# Redesigning a minibinder for an archaeal RNA 2',3'-cyclic phosphodiesterase

A binder for this site on the archaeal RNA 2',3'-cyclic phosphodiesterase had to satisfy mixed chemistry. Aromatic side chains on the target's strands lay among arginines, lysines and loops with exposed backbone, so covering the nonpolar surface risked stranding a polar group without a partner.

Target sequence: MRTFIAIEIPFFREIEELQKSIEGRAKLVEEENMHITLKFLGEIEEKLIEKIKKIVEECKVDKFKISLQGVGFFPNERYIRVIWIGIDGYEPIVKMAKCIDEKLSKLGFEREKGYVPHLTVARAKGRVSIMNYDRFKNLKFGEVDVREVKIKNSTLTPKGPIYEDVAVIQL

Starting binder, 65 residues: DEVLEKYRRLVEKYASAIKRGASESKIEKAEMDAYEFMAEYEDDEEYQYQFLRIYMQVMDEYLRR

Backbone model:
């Protein structure tokens, strides 16, 4: 089963406005799929889910607040492949992600350096740009009370991937 | 993973060219090579996520600012 660890993010109106301002061919992240990834697990056996759940429980922090602010590009403004929204107050997310990464390494998962929490809103399918970029560049899109972390499964279907909750860890 | 290793090498070439102060044309070519490689995997969300992490790691290691 294809699995990842994530924080779900509400679809604020300003996110929709940003997505509508993207010119060119892009795949927009659907409202129900908005998330901040803590760790991709790849293809794993279902029997590992309980061990992973325990690891996430061991690494959880107290509930916290974040602010979705600013727009960035990956890899950069000249060659846009991903359009993302930045996270203010991300330190608890980094703490959890690093703890999870370290503990999962003892189960044979590769260590991942360079973790930067972010909210992907679109993936380019060609050349893209943002109309009125200056409006969004430093915009505050919303605040989120982070109260849970989820383990999610991705199933490929003829209609594309479907994400399902495998576990919910309350903070 | 050979795809992730090849991407890392391309980003390292780009970051190294910046650090050495290579010519603008050499820096731009290295950047374009990395961009074109990652674009081959544009429909693979997991590779795009991993490419982002690798890019940030390499740029931080070489250019630490």
């Amino acid at each position: 089963m294809r699995t990842f660890i994530a924080i779900e993010i509400p679809f604020f109106r300003e996110i929709e406005e940003l997505q509508k301002s993207i010119e060119g061919r892009a795949k927009l992240v659907e409202e129900e799929n908005m998330h901040i990834t803590l760790k991709f697990l790849g293809e794993i056996e279902e029997k590992l889910i309980e061990k992973i759940k325990k690891i996430v429980e061991e690494c959880k922090v107290d509930k916290f607040k974040i602010s979705l602010q600013g727009v960035g590009f990956f890899p950069n403004e000249r060659y846009i492949r991903v359009i993302w929204i930045g996270i203010d107050g991300y330190e608890p997310i980094v703490k959890m992600a690093k703890c999870i990464d370290e503990k999962l390494s003892k189960l044979g998962f590769e260590r991942e350096k360079g973790y930067v929490p972010h909210l992907t809103v679109a993936r380019a399918k060609g050349r893209v740009s943002i109309m009125n970029y200056d409006r969004f560049k430093n915009l505050k899109f919303g605040e989120v009370d982070v109260r849970e972390v989820k383990i999610k499964n991705s199933t490929l279907t003829p209609k594309g991937p479907i994400y399902e909750d495998v576990a919910v860890i309350q903070l | 993973d050979e795809v992730l290793e090849k991407y890392r090498r391309l980003v390292e070439k780009y970051a190294s060219a910046i650090k050495r102060g290579a010519s603008e044309s050499k820096i731009e070519k290295a950047e374009m090579d990395a961009y074109e490689f990652m674009a081959e995997y544009e429909d693979d969300e997991e590779y795009q996520y991993q490419f982002l992490r690798i890019y940030m790691q390499v740029m931080d290691e070489y250019l630490r600012r």

All structures and outcomes described here were computed, and none was measured. The binder had three helices and met the target mainly with the second and third. A script chose the substitutions, and each variant was compared with its parent, the best design up to then. Substituted positions always belong to the binder.

## E45P/L52A

In helix 3, E45 formed a salt bridge with target R123 and a hydrogen bond with Y163, while L52 lay against target F74 and H118. The E45P/L52A substitutions reduced predicted affinity. The complex could not be modelled reliably. Proline removes a charge and alanine gives up nonpolar surface, and either could have been responsible.

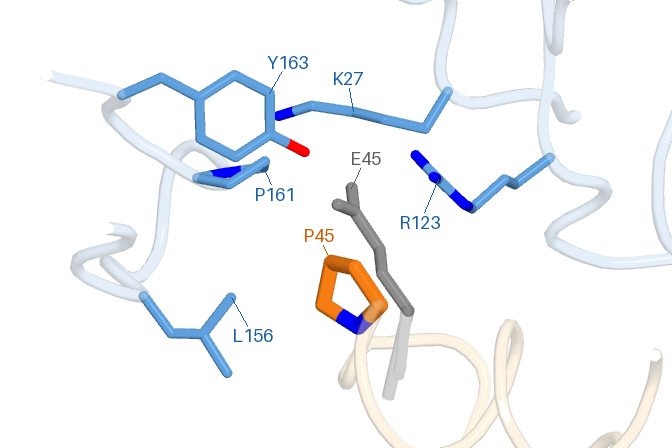
E45P, with the old side chain in gray, the new one in orange, and target residues including R123 and Y163 in blue. The close-ups each come from a single predicted structure, whose polar contacts are dashed; only those that persist from model to model count as bonds in the text.

## E46N/Q48P

Binder E46 paired with target R2 and rested on F40, whereas Q48 only grazed target F74 and R81. The model estimated that E46N/Q48P greatly diminished binding. No dependable placement emerged. Asparagine cannot form the salt bridge, and proline may have distorted helix 3 by removing a backbone hydrogen-bond donor.

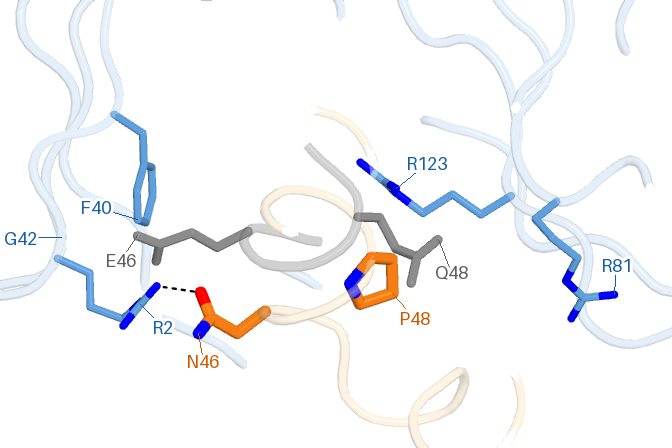
E46N/Q48P with target R2, F40, R81 and R123.

## Y7F

Y7, in helix 1, made marginal contact with target F74. The Y7F variant was predicted to bind about as strongly as the parent and was not kept. F7 had no consistent partner, which suggested that the hydroxyl had contributed little. Elsewhere, binder Y35 traded its hydrogen bond to target R81 for one to N76.

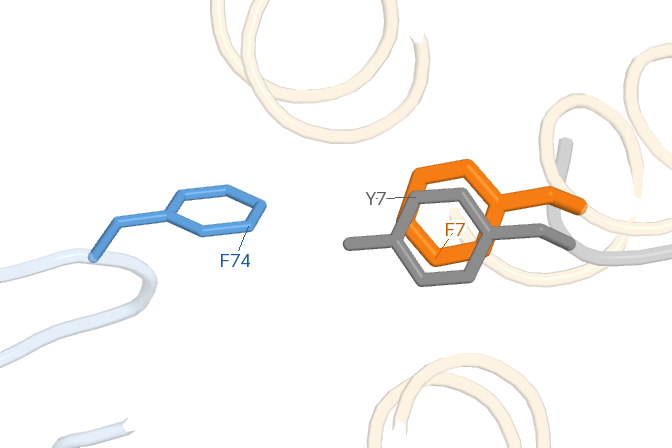
Y7F with target F74.

## Y7F/Y55W

The same substitution at the peripheral Y7 was combined with one at Y55, whose ring in helix 3 covered target F74 and P75. With Y7F/Y55W, predicted affinity fell. The binder's position was uncertain. Since Y7F alone had been neutral in this parent, the tryptophan was the likelier cause, perhaps fitting this patch poorly.

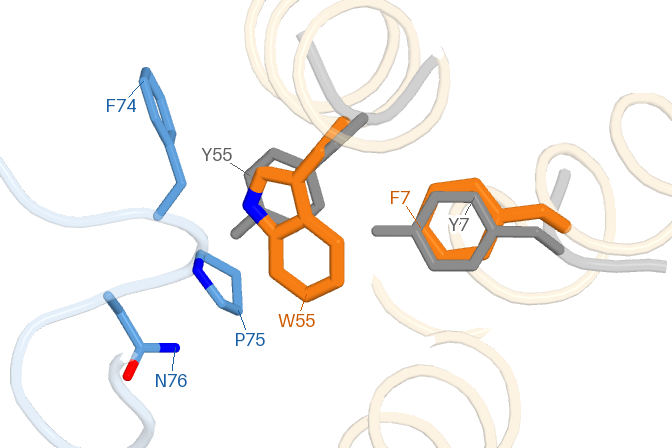
Y55W/Y7F with target F74, P75 and N76.

## Y7R/E45D

Y7R put a positive charge at the position skirting target F74, and E45D shortened the acid that reached target R123 and Y163. What followed was a severe impairment of predicted binding. Without a trustworthy structure, no contacts could explain it. Shorter reach and an extra cation near a basic surface were both possible causes.

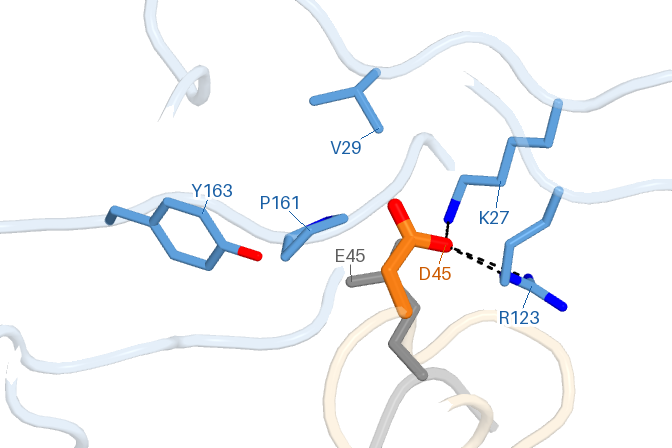
E45D with target residues including R123, P161 and Y163.

## L52F/R53N

L52 sat against target F74 and H118. Its neighbor R53 ran along target E112 and K113 and hydrogen-bonded to the K113 backbone. After L52F/R53N, the modelled interface was plausibly more stable, and this variant became the parent.

F52 kept the leucine's partners and also reached target W84 and V116, apparently filling the nonpolar patch more completely. N53 lay against target G114 and Y115 and hydrogen-bonded to the backbone of G114 and V116. A short amide suits exposed backbone because it can both donate and accept hydrogen bonds. The two contributions could not be separated, and the gain came despite binder E45 losing its salt bridge to target R123.

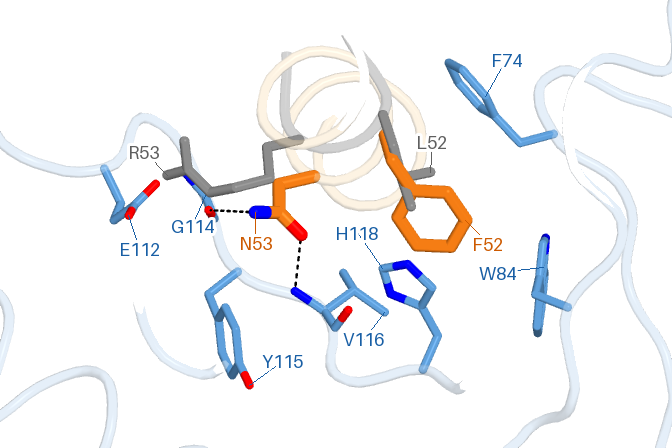
R53N/L52F with target residues including F74, W84, G114 and V116.

## M56Y

In the new parent, M56 of helix 3 touched target W84 and V116. The M56Y substitution was neutral with respect to predicted affinity, and methionine stayed. Y56 contacted target F74 and V116 and hydrogen-bonded to the F73 backbone, but no longer met W84. The gains and losses may simply have balanced.

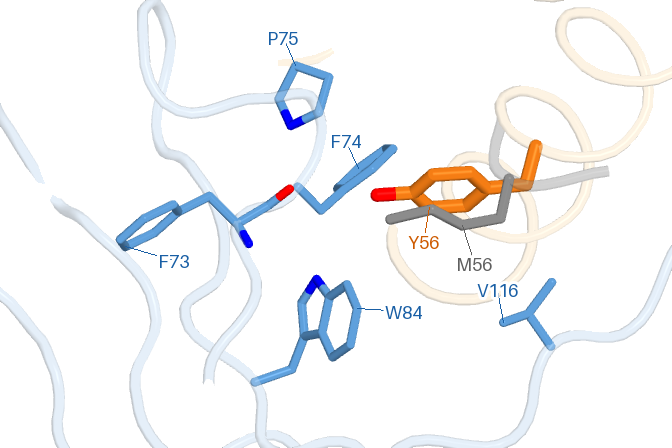
M56Y with target F73, F74, W84 and V116.

## Y7F/M38L

Y7 still lay at the fringe of target F74, while M38 in helix 2 spanned target F74, P75 and R81. The model estimated that Y7F/M38L boosted binding, and both substitutions were carried forward.

L38 settled on target F74, and F7 had no regular partner. Further off, binder D1, E5 and Y35 gained polar contacts with target E110, K113 and N76, respectively. Leucine favors helices and is less flexible than methionine, so it may have seated the binder better. The earlier neutrality of Y7F pointed toward M38L, but that test had used a different parent.

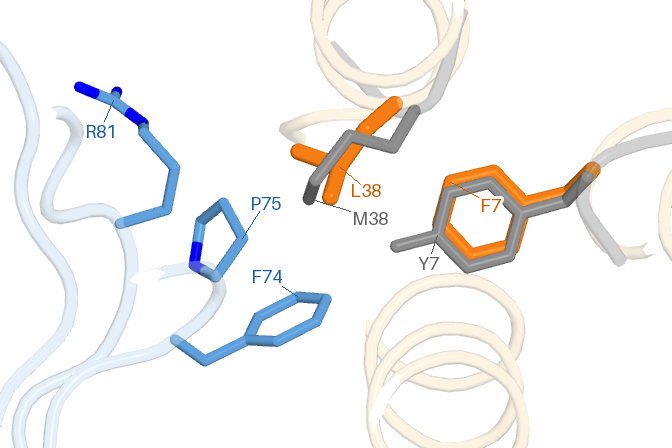
M38L/Y7F with target F74, P75 and R81.

## D1Y/E45K

The N-terminal D1 hydrogen-bonded through its backbone to target E110, although their like charges lay close. E45 by now only brushed target R123 and P161. The D1Y/E45K variant was predicted to bind much less strongly than the parent. Y1 scarcely reached E110, while K45 hydrogen-bonded to target Y163. A lysine near R123 could have been repelled, and the lost N-terminal hydrogen bond may also have mattered.

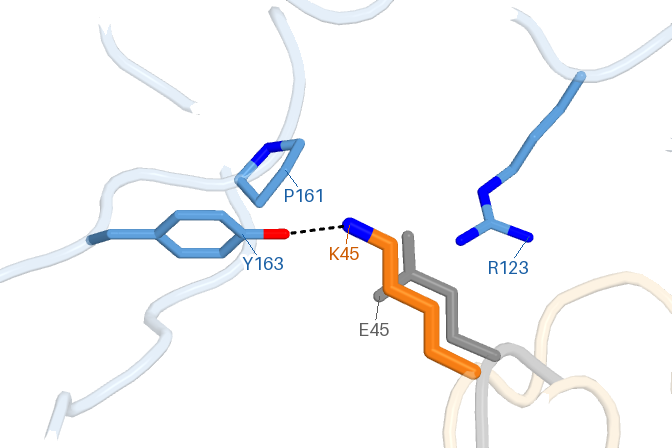
E45K with target R123, P161 and Y163.

## Y55I/Q57F

Y55 covered target F74 and P75, and Q57, further along helix 3, lay against target G114 and hydrogen-bonded to its backbone. With Y55I/Q57F, computed affinity fell sharply. I55 kept F74 but lost P75, and F57 stayed beside G114 without the hydrogen bond. The variant had thus given up both a flat ring against proline and a polar partner for the loop, either plausibly costly.

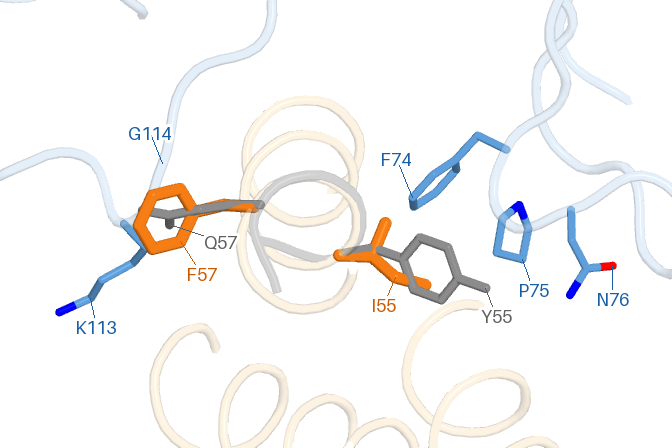
Y55I/Q57F with target F74, P75, K113 and G114.

## Y49F

Y49 projected from helix 3 onto target T37 and F40. Changing it to phenylalanine enhanced predicted binding, and the variant became the parent. F49 retained both contacts and added target Y115. Only the hydroxyl had been removed, and it had made no evident hydrogen bond to the target. Burying an unpaired hydroxyl costs solvation energy, so the plain ring probably suited this spot better.

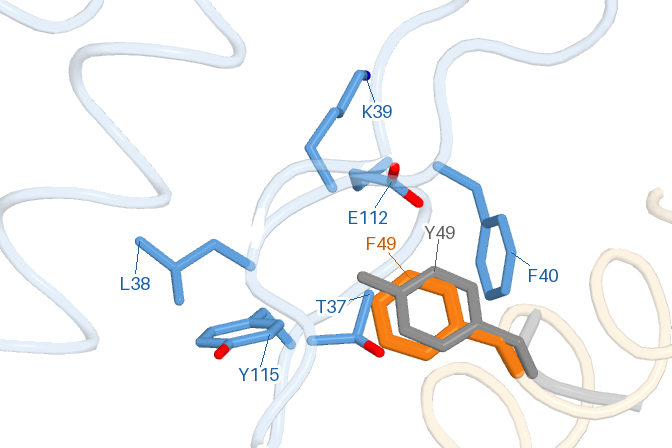
Y49F with target residues including T37, F40 and Y115.

## D43F/Y55R

D43, in the loop before helix 3, formed a salt bridge with target K125, and Y55 rested on target F74 and P75. After D43F/Y55R, the modelled interface was plausibly far less stable. F43 touched K125 but could not pair with its charge. R55 kept the tyrosine's neighbors and hydrogen-bonded to the P75 backbone, yet placed a cation on a largely nonpolar patch. Either change could have accounted for the loss.

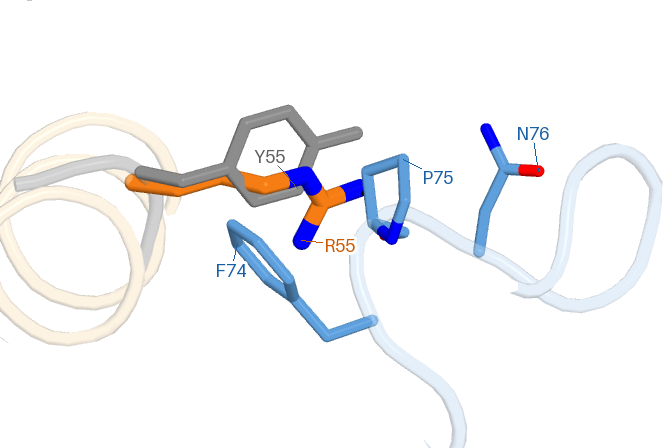
Y55R with target F74, P75 and N76.

## E31W/F49V

E31 in helix 2 paired with target R78, and F49 nestled among target T37, F40 and Y115. The E31W/F49V substitutions greatly reduced predicted affinity. The model found no convincing arrangement of the complex. Tryptophan removed a charge partner and valine was presumably too small to replace the ring, but their shares were unknown.

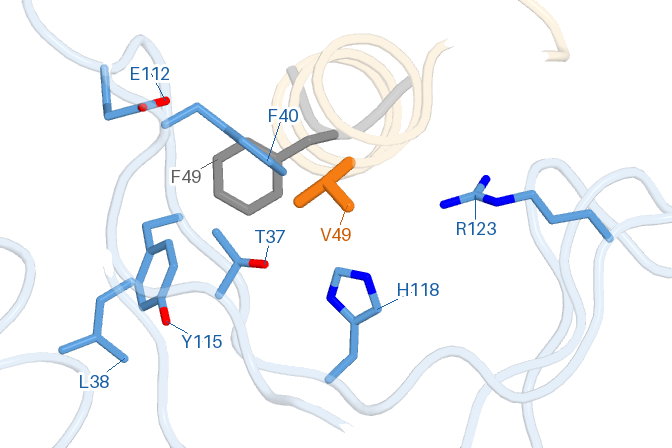
F49V with target residues including T37, F40 and Y115.

## E46D/N53L

E46 engaged target R2 and F40, while N53 hydrogen-bonded to the backbone of target G114 and V116. The model estimated that E46D/N53L diminished binding substantially. D46 preserved both of the glutamate's interactions. L53 touched target Y115 and V116 but could offer their loop no side-chain hydrogen bonds. That made the leucine the more obvious suspect, although neither substitution was tested alone.

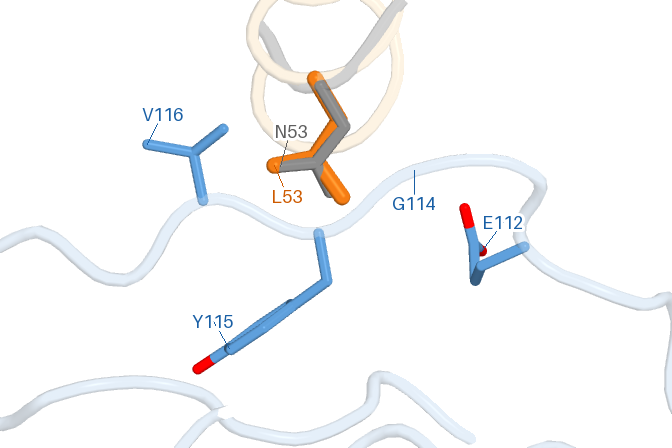
N53L with target G114, Y115 and V116.

## E31H/F49Y

E31H replaced the partner of target R78, and F49Y restored the hydroxyl on the ring facing target T37, F40 and Y115. The variant was predicted to bind far less strongly than the parent. H31 hydrogen-bonded to target N76 and leaned on Y79 but lacked the salt bridge, and Y49 lost Y115. The result agreed with the earlier preference for phenylalanine, and the missing acid may have added to the penalty.

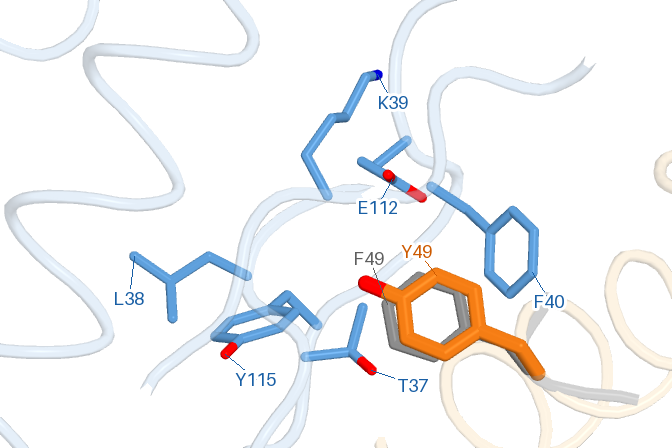
F49Y with target residues including T37, F40 and Y115.

## L4F/E31Q

L4, in helix 1, made glancing contact with target E110, and E31 held its salt bridge to target R78. With L4F/E31Q, predicted affinity dropped steeply. F4 reached target K113, whereas Q31 lost R78 and only skimmed N76. Glutamine is nearly the same shape as glutamate, which suggested that charge mattered here, though an effect of L4F could not be excluded.

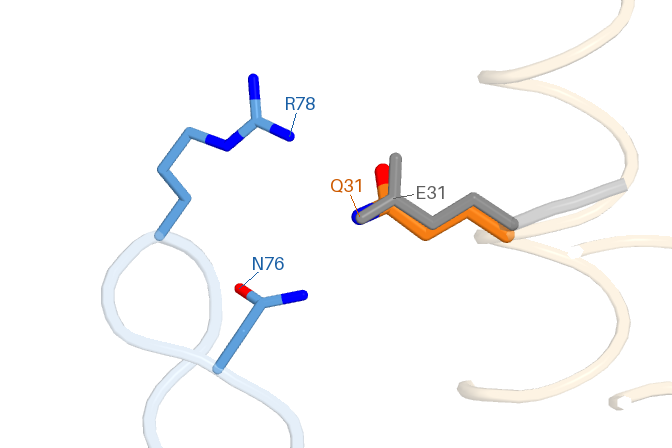
E31Q with target N76 and R78.

## E31D

E31D shortened the acid paired with target R78. There was no net effect on predicted binding, and the parent was retained. D31 kept the salt bridge, hydrogen-bonded to target N76 and touched Y79, while several hydrogen bonds elsewhere shifted. Together with the tryptophan, histidine and glutamine variants, this suggested that position 31 needed a negative charge more than a particular length.

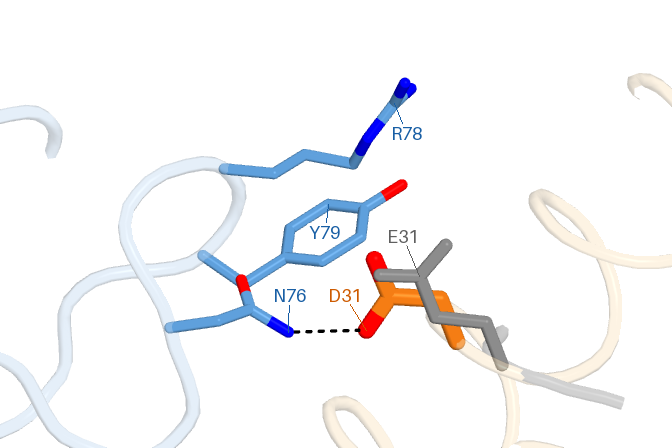
E31D with target N76, R78 and Y79.

## E42W

E42, in the loop after helix 2, formed a salt bridge with target R81. After E42W, the modelled interface was plausibly less stable. W42 spread over target F74, R81 and V82, but its own salt bridge was gone, as was the one between binder D43 and target K125. The added nonpolar contact apparently did not repay the lost charge pairs.

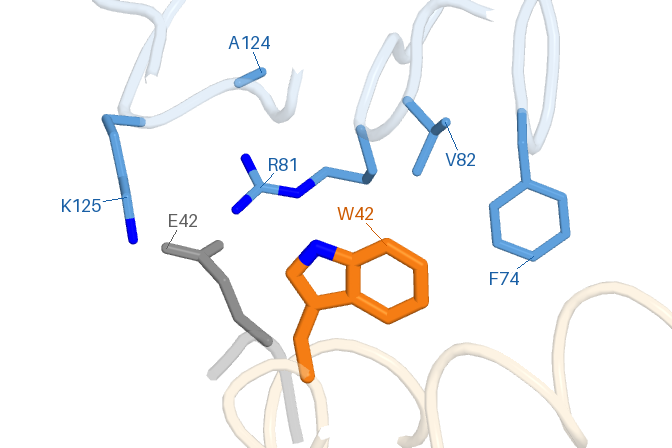
E42W with target residues including F74, R81, V82 and K125.

## Q50N/M56F

In helix 3, Q50 hydrogen-bonded to target E112, and M56 contacted target W84 and V116. The Q50N/M56F substitutions enhanced predicted affinity and were kept. N50 had no persistent partner, F56 lay against target F74 and W84, and binder Q57 gained a hydrogen bond to the target K113 backbone. Unlike the tyrosine tried earlier, phenylalanine retained W84, so better aromatic packing was a reasonable explanation. However, the parents differed and Q50N may have contributed.

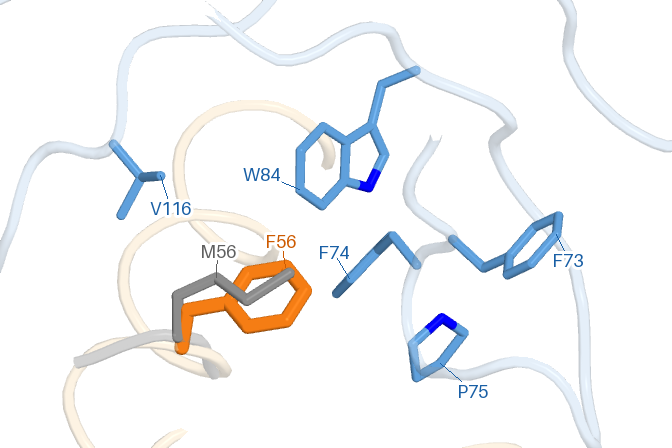
M56F with target residues including F74, W84 and V116.

## The resulting design and the target's preferences

The best design carried Y7F/M38L/Y49F/Q50N/L52F/R53N/M56F. It was predicted to bind far better than the starting binder, with a confidently modelled interface.

Final sequence: DEVLEKFRRLVEKYASAIKRGASESKIEKAEMDAYEFLAEYEDDEEYQFNFFNIYFQVMDEYLRR

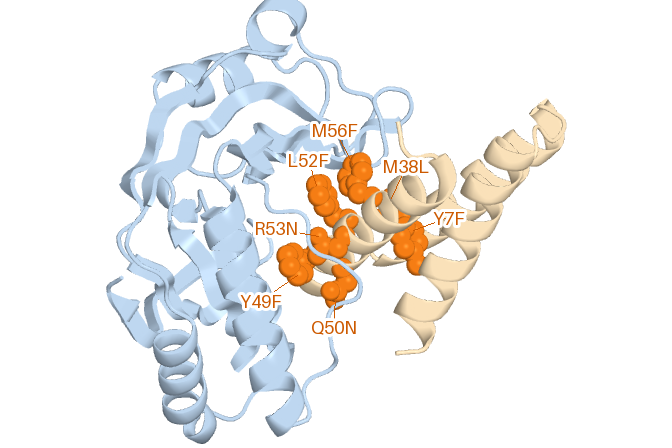
The whole final complex, with the target in pale blue, the binder in pale orange and the side chains that differ from the start as orange spheres.

The predictions favored an interface carried by aromatic residues on helix 3. Binder F52 and F56 met target F74 and W84, while Y55 and the helix 2 residue L38 covered target F74 and P75. Binder F49 lay against target T37, K39, F40 and Y115, and the preference for phenylalanine over tyrosine there was the one gain traced to a single substitution. Along the target's K113–V116 loop, the favored side chains were amides, binder N53 and Q57, able to hydrogen-bond to backbone.

Around this core, the predictions favored acids facing the target's basic residues: binder E31 or D31 for R78, E42 for R81, D43 for K125 and E46 for R2. They argued against trading those charges for bulk, putting proline in helix 3, shrinking the nonpolar residues at 49 or 52, replacing E45 or Y55 with the residues tried, or offering the target's loop a hydrophobic side chain in place of an amide. Apart from the case of E42W, these cautions rested on paired substitutions and were correspondingly less certain.